Nanobody designs against a DnaA C-terminal domain protein

The target is the chromosomal replication initiator DnaA C-terminal domain-containing protein from the Parcubacteria group.

Target sequence: MKRSLTPREVITTVASYFDISIEDVLGKSREKKLAFPRQIIMFLLREELKLSYPNIGDELGGRDHTTAMHAHTKIATNIDNDLKLKQDLEMIKQRLYANSV

Starting nanobody, numbered sequentially along the chain: QVQLVESGGGLVQAGGTLKLSCAASGSISSILAMAWYRQAPGKQRELVASIFDDGSTNYADSVKGRFTISKDNAENTLYLRMNSLKPEDTAVYYCKATLIRGNEPYDYWGQGTQVTVSS

Backbone model:
């Protein structure tokens, strides 16, 4: 039986992909090495799980909904012309859905 | 109601320079992002450059080093300075703005301005 994806699975998979801790991802540090993975998580929560922006903020350490909108807009805009970003997203989605067969 | 009006297009020789403008007017709420797209005849619309509310920018590989996106927040005007223009840059250039409306982002598009680069 195929499981539905959960927000925790997305967070865990992305954190593992970028070799960072879940604690750091959910924390308040604004280091650049954490910002991009968080943006990827928020993008995937919107695109794959269809969460509302307020709920995405809640899943990312209680962040404001405009933070989630910013993250989604930035990734969605840049994916069209950034091959590395496309490749990262493809690899992460492969990991997310590895047990779907 | 938001309106985006592009200007600054025209005919230019290869190697030349143009500066496009996009003036935003109306009920301007919080802007998340502004961008330039282009569409050549028979091709799909493609992103050229984007600028976000945190000041970060992104460029298509085909225009990096030649084009510069910038924004005048006081005038709500987006710019694209295009140097070293090539015939491949010939297209209609469109301005896009993404604004917050309530809890959702909304996209607004201009009507476009023609850029033609002759060899």
């Amino acid at each position: 039986m195929k499981r539905s994806l959960t927000p925790r699975e997305v967070i865990t998979t992305v954190a593992s992909y970028f070799d960072i801790s879940i604690e750091d991802v959910l924390g308040k540090s604004r280091e650049k090495k954490l910002a991009f993975p968080r943006q990827i998580i928020m993008f995937l929560l919107r695109e794959e799980l269809k969460l509302s922006y307020p709920n995405i903020g809640d899943e990312l350490g209680g962040r404001d909904h405009t933070t989630a909108m910013h993250a989604h807009t930035k990734i969605a805009t840049n994916i069209d012309n950034d091959l590395k970003l496309k490749q990262d997203l493809e690899m992460i989605k492969q990991r997310l859905y590895a047990n779907s067969v | 109601q938001v309106q985006l009006v592009e200007s600054g297009g025209g005919l230019v020789q290869a190697g030349g320079t143009l500066k496009l403008s996009c003036a935003a007017s109306g009920s301007i709420s919080s802007i998340l992002a502004m961008a330039w797209y282009r569409q050549a005849p028979g091709k799909q619309r493609e992103l050229v450059a984007s600028i976000f509310d945190d000041g970060s920018t992104n460029y298509a590989d085909s225009v990096k080093g030649r084009f510069t996106i910038s924004k005048d927040n006081a005038e709500n005007t987006l710019y694209l300075r295009m140097n070293s223009l090539k015939p491949e840059d010939t297209a209609v250039y469109y301005c896009k703005a993404t604004l917050i409306r309530g809890n959702e982002p909304y996209d607004y598009w201009g009507q476009g301005t023609q850029v033609t680069v002759s060899s």

All structures and binding changes here are computational predictions, not measurements.

1. L32->F + F52->L ranks far lower than the starting nanobody, which remains the parent. In that parent, L32 in CDR1 rests against target M69, H70 and T73, while F52 in CDR2 covers target K74, T77 and N78. The mutant cannot be placed reliably. A ring at 32 may crowd the target helix, or leucine at 52 may cover too little of it.

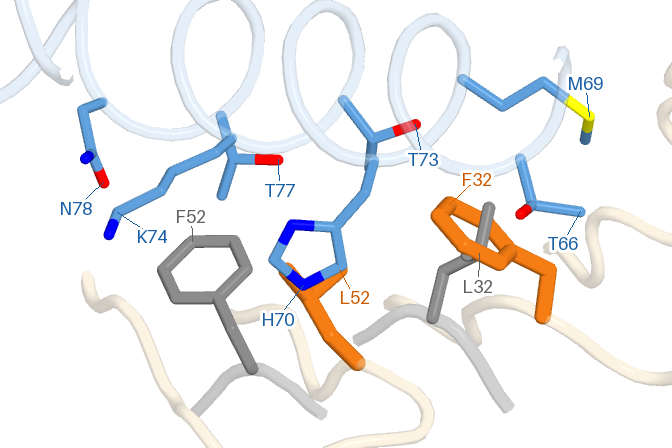
F52->L and L32->F, old side chains in gray and new in orange, with target residues including M69, H70, K74 and T77 in blue. Dashes in these pictures mark polar contacts in a single prediction; the description keeps to bonds found in a majority of the models.

2. L32->Y + F52->T + N58->D + Y59->V is predicted to diminish binding greatly, and no dependable complex emerges. Besides altering the same two packing residues, it changes CDR2's N58, which hydrogen-bonds to target N78 and N81. Aspartate lacks the amide's hydrogen-bond donor. Binder Y59 bonds to target N81 through backbone, so its side chain may matter less.

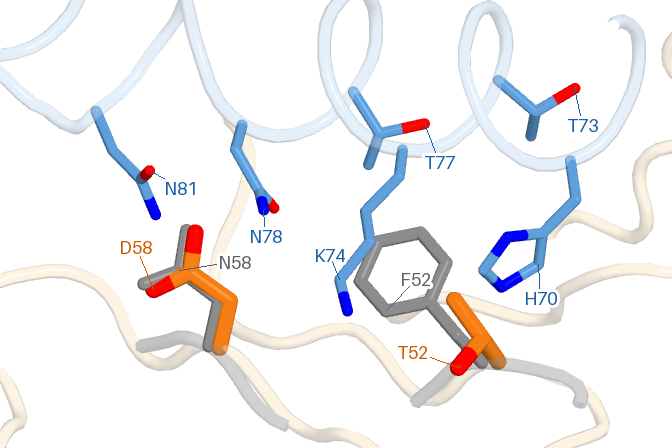
N58->D and F52->T, overlaid on the parent's pose, with target K74, T77, N78 and N81.

3. With F52->L + G102->S, the design ranks far below the parent and its position on the target is uncertain. G102 in CDR3 only grazes target H65 and M69, so losing the broad aromatic face at 52 is the likelier cause, although glycine could also matter to the loop's shape.

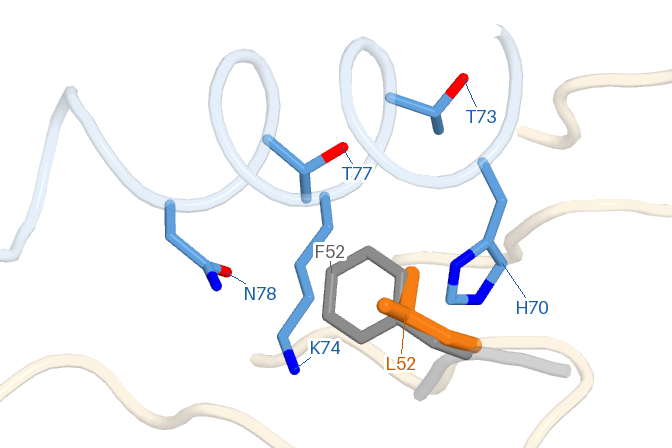
F52->L beside target T73, K74, T77 and N78.

4. D53->E + S56->T + E104->L ranks about level with the parent and is not kept. In CDR2, E53 trades a hydrogen bond to target H70 for packing, and T56 preserves serine's hydrogen bond to target K74. In CDR3, L104 gives up a salt bridge to target R46 and most contact with target Y53. The lost bonds appear dispensable here, unless the mutations offset one another.

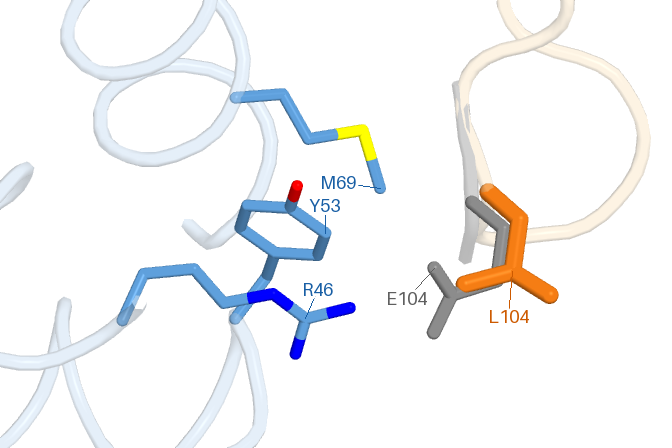
E104->L with target R46, Y53 and M69.

5. Predicted binding diminishes sharply with D54->M + N103->W. Methionine removes the salt bridge from CDR2's D54 to target K74, and tryptophan replaces a small CDR3 amide that hydrogen-bonds to target H65. No trustworthy arrangement results, and either the lost charge or the added bulk could be responsible.

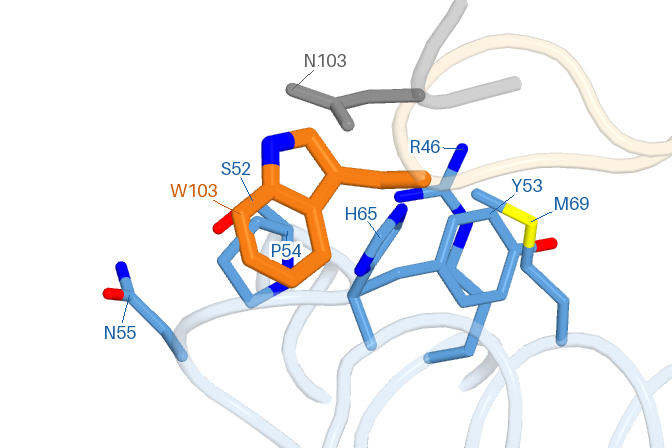
N103->W, superimposed on the parent's pose, near target Y53, H65 and M69.

6. L32->F + F52->Y + S56->D + N58->D ranks far lower, without a settled binding mode. Parent residues S56 and N58 offer neutral hydrogen-bonding groups to target K74 and N78, respectively. Aspartates there could repel each other and binder D54, but the larger side chains at 32 and 52 are equally suspect.

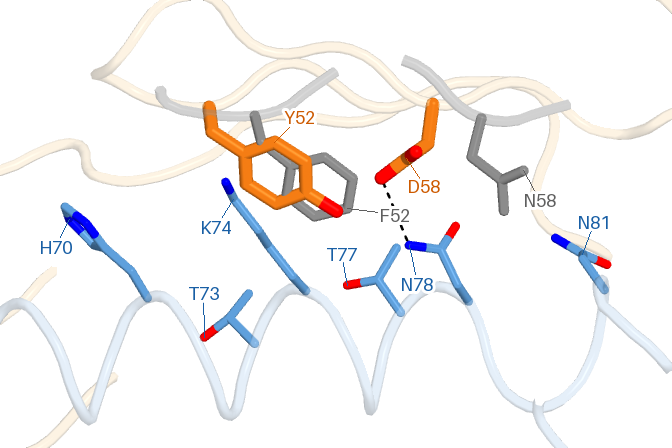
F52->Y and N58->D with target K74, T77, N78 and N81.

7. S30->G + G102->D + P105->I + Y106->K is predicted to boost binding and becomes the parent. In CDR3, I105 keeps proline's contacts with target Y53 and M69 and also reaches H72. The other mutated residues make no lasting contact, so fuller hydrophobic packing is a plausible, unisolated explanation. Framework Y37 and L47 gain contacts with target D80, while binder S50 and N103 lose hydrogen bonds and I100 leaves target T66.

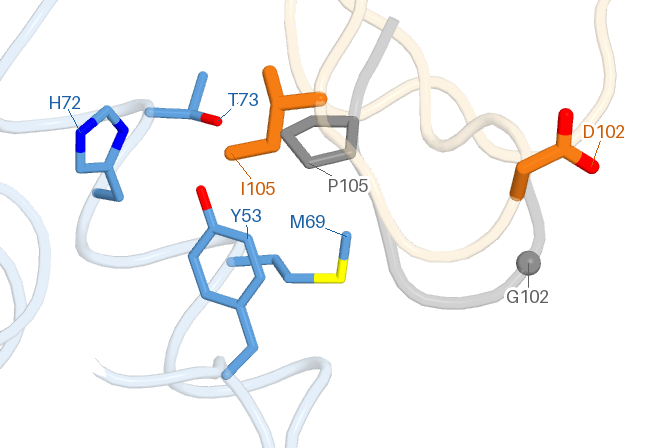
P105->I and G102->D with target Y53, M69, H72 and T73.

8. D53->A + N103->D ranks higher than design 7, and both mutations carry forward. The contacts do not explain the gain. A53 surrenders the hydrogen bond to target H70 and now hardly meets it, and binder F52 loses contact with target T73. D103, like the asparagine before it, only skims target Y53, H65 and M69.

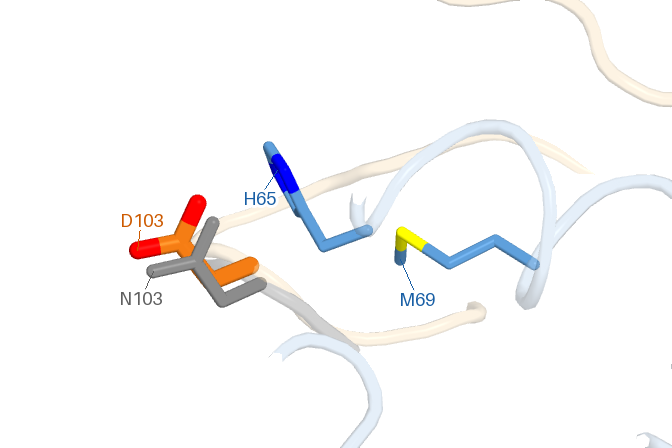
N103->D near target H65 and M69.

9. T98->Y + D103->N ranks lower than its parent, design 8. CDR3 position 98 lies against target T73 with either side chain, and 103 stays at the fringe of the interface, so the contacts reveal little. A preference for negative charge at 103 would fit both this design and design 8, but tyrosine's bulk could also be the cost.

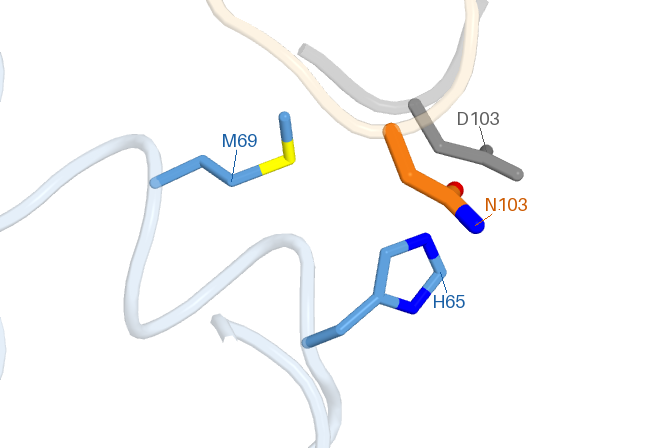
D103->N near target H65 and M69.

10. L32->F + D54->I + S56->L + I100->F is expected to diminish binding severely, and the complex is poorly defined. Hydrocarbon side chains at 54 and 56 cannot supply the parent's salt bridge and hydrogen bond to target K74. Binder L32 and CDR3's I100 both touch target M69, where new rings might compete for room.

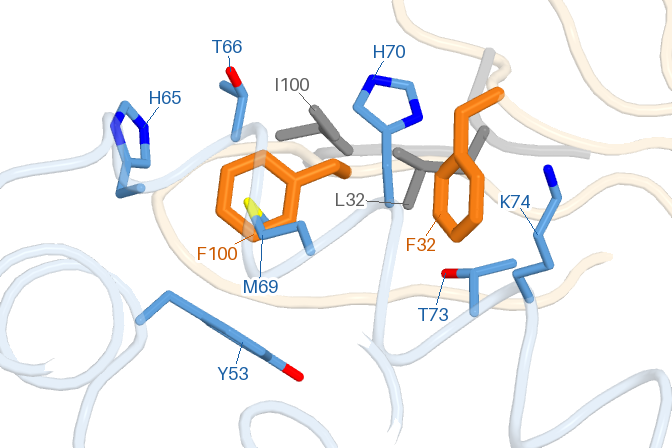
L32->F and I100->F, overlaid on the parent's pose, around target M69, H70 and T73.

11. For D54->R + Y59->F + I100->Y + I105->S, the ranking is far lower and no credible docking appears. Arginine puts a positive charge where the parent pairs with target K74, which probably repels it. Serine at 105 also removes much of the nonpolar surface that meets target Y53, M69 and H72.

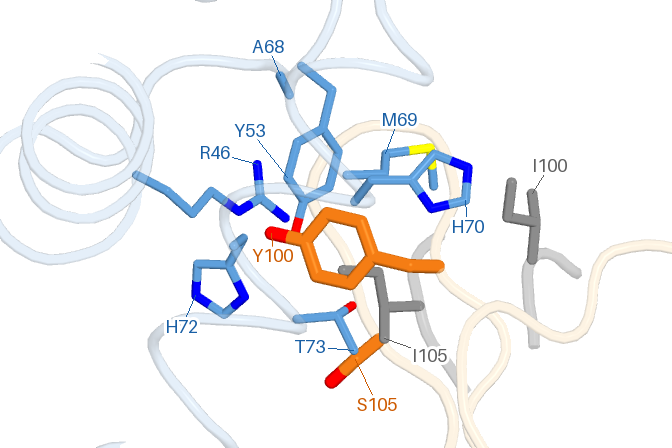
I105->S and I100->Y, placed on the parent's pose, with target Y53, M69 and H72.

12. F52->Y + N58->E + E104->L + I105->L ranks far lower, with the nanobody docked differently. Y52 moves from target K74, T77 and N78 to Y53, H65 and M69. E58 leaves target N78 and N81 to pair with R46, the former partner of binder E104. L104 has no stable contact, and L105 shifts to target T66 and H70. These new contacts do not appear to make up for the original ones.

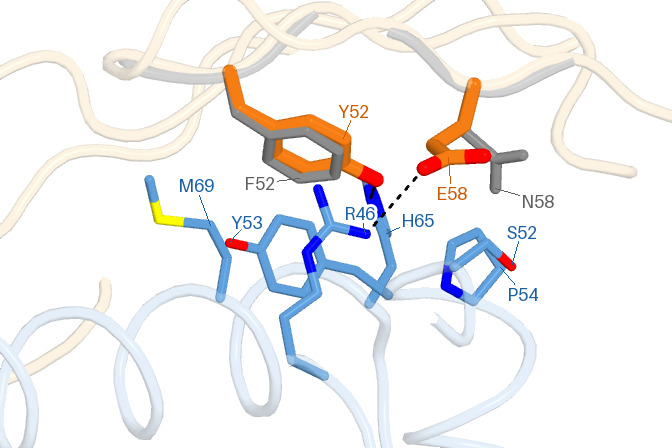
F52->Y and N58->E, with the parent overlaid on the mutant's pose, near target R46, Y53, H65 and M69.

13. F52->Y + N58->P brings a large predicted loss of binding and an unreliable placement. Tyrosine adds a hydroxyl to a ring lying against the target helix, where it may lack space or a partner. Proline removes the amide that bonds to target N78 and N81 and may distort the binder's backbone.

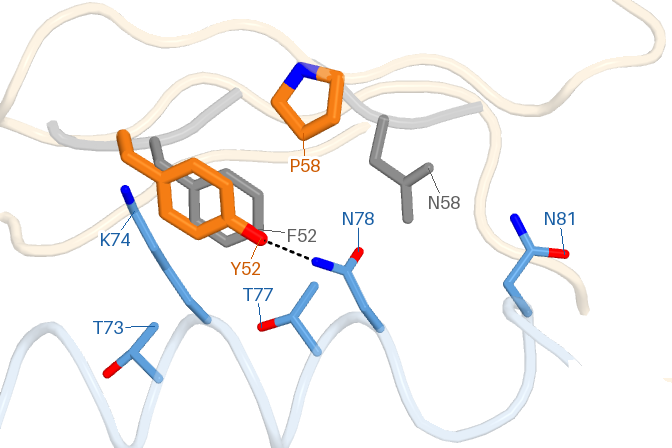
F52->Y and N58->P beside target K74, T77, N78 and N81.

14. L32->V + F52->Y ranks far below the parent, with no convincing complex. Both substitutions are chemically modest, yet valine may fall short of target M69, H70 and T73, and tyrosine makes the neighboring contact more polar. At least one of these positions seems to need a very particular fit.

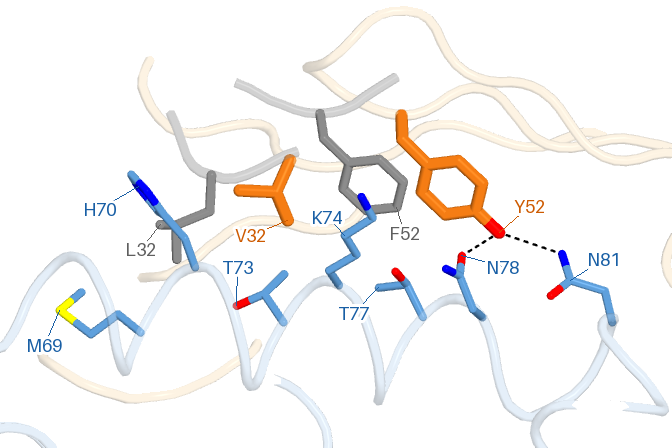
F52->Y and L32->V with target M69, H70, T73, K74 and T77.

15. I28->M + A53->S + L99->A + I105->P is predicted to diminish binding greatly. Back at 105, proline retains target Y53 but loses M69 and H72, supporting the case for isoleucine. S53 still only brushes target H70. Binder positions 28 and 99 make no persistent contact, though shrinking L99 could alter how CDR3 is supported.

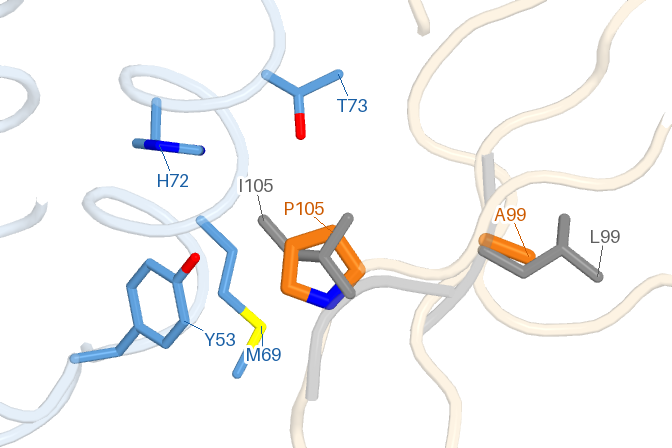
I105->P and L99->A with target Y53, M69, H72 and T73.

16. With A33->Q + I100->W, the design ranks far lower and finds no clear seat on the target. In the parent, CDR1's A33 sits just within reach of target T73, and I100 leans on target M69. Both replacements are much larger, suggesting limited space at one or both sites.

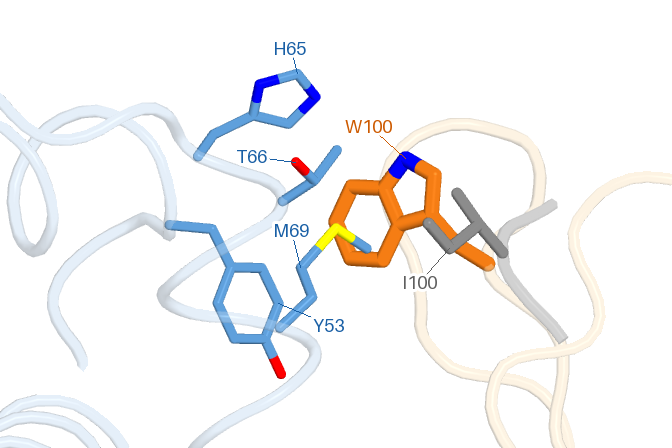
I100->W, superimposed on the parent's pose, near target Y53, H65, T66 and M69.

17. I28->M + I100->P + D107->P ranks higher and replaces design 8 as the parent. P100 maintains contact with target M69, while M28 and P107 have no steady target partner. The gains appear elsewhere: binder D103 forms a salt bridge and a backbone hydrogen bond with target R46, and F52 regains target T73. The prolines may hold CDR3 in a favorable shape, though no mutation is tested alone.

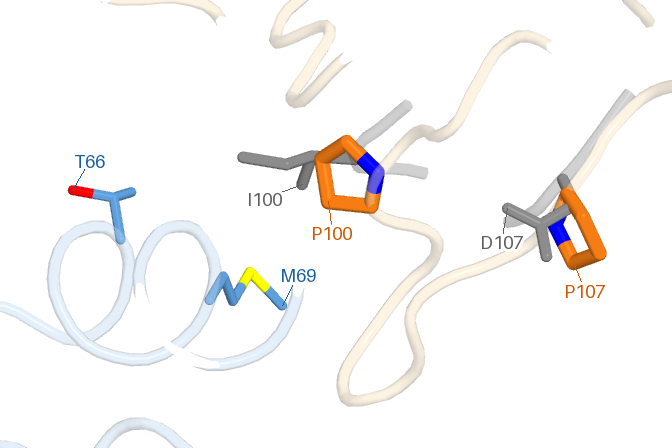
I100->P and D107->P with target T66 and M69.

18. D54->T + D103->T + E104->T sharply diminishes predicted binding and leaves the docking unresolved. Neutral threonines cannot replace the salt bridges from D54 to target K74 or from D103 and E104 to target R46. Since design 4 tolerates losing E104, the damage may come from 54, 103 or the combined loss of charge.

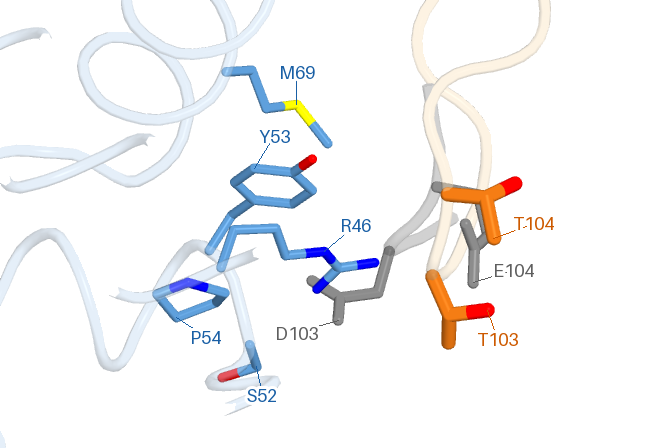
D103->T and E104->T, overlaid on the parent's pose, beside target R46, S52 and Y53.

19. A33->L + N58->D ranks far lower than the parent, and no reliable complex is predicted. Leucine adds bulk near target T73, as glutamine does in design 16. Aspartate puts a charge in place of the amide that hydrogen-bonds to target N78. Either change could upset the fit along the helix.

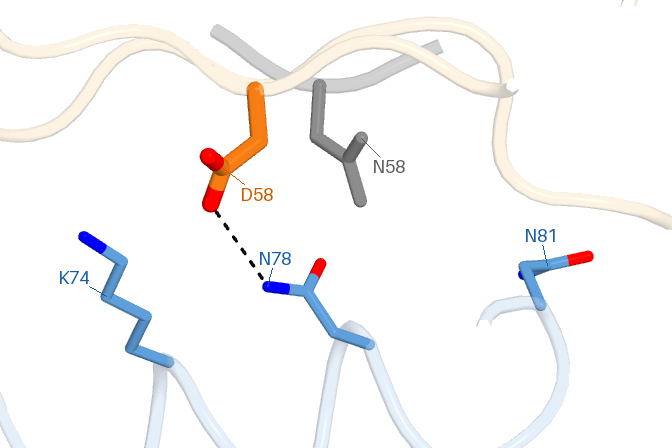
N58->D with target K74, N78 and N81.

Design 17 is the best overall and ranks far higher than the starting nanobody, with a confidently predicted interface. It accumulates the mutations of designs 7, 8 and 17: I28->M + S30->G + D53->A + I100->P + G102->D + N103->D + P105->I + Y106->K + D107->P.

Final sequence: QVQLVESGGGLVQAGGTLKLSCAASGSMSGILAMAWYRQAPGKQRELVASIFADGSTNYADSVKGRFTISKDNAENTLYLRMNSLKPEDTAVYYCKATLPRDDEIKPYWGQGTQVTVSS

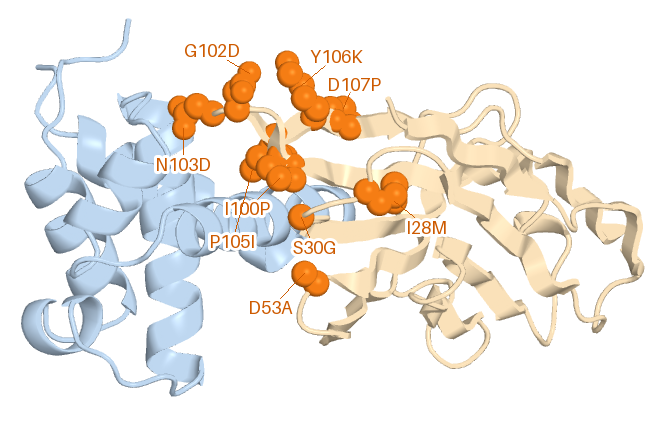
The whole final complex, with the target in pale blue, the nanobody in pale orange and side chains that differ from the start as orange spheres.

The predictions favor a binder that lays closely fitted nonpolar side chains along the target's helical surface from M69 to N81. That means leucine at 32 against target M69, H70 and T73, phenylalanine at 52 against T73, K74 and T77, and isoleucine at 105 against Y53, M69 and H72. Binder L47, T98 and a compact P100 extend this surface, while alanine suffices at 53.

Around that core, the favored designs match the target's polar groups. Target K74 takes an acidic D54 and a small hydroxyl side chain at 56, target N78 takes the neutral amide of N58, and target R46 takes acidic residues at 103 and 104.

The predictions argue against replacing binder L32, F52, D54 or N58, even with close relatives where these are tried. They also disfavor enlarging A33, putting an aromatic ring at 100, or using serine or proline at 105. Every design changes several residues, so these preferences rest on patterns across designs rather than on isolated effects.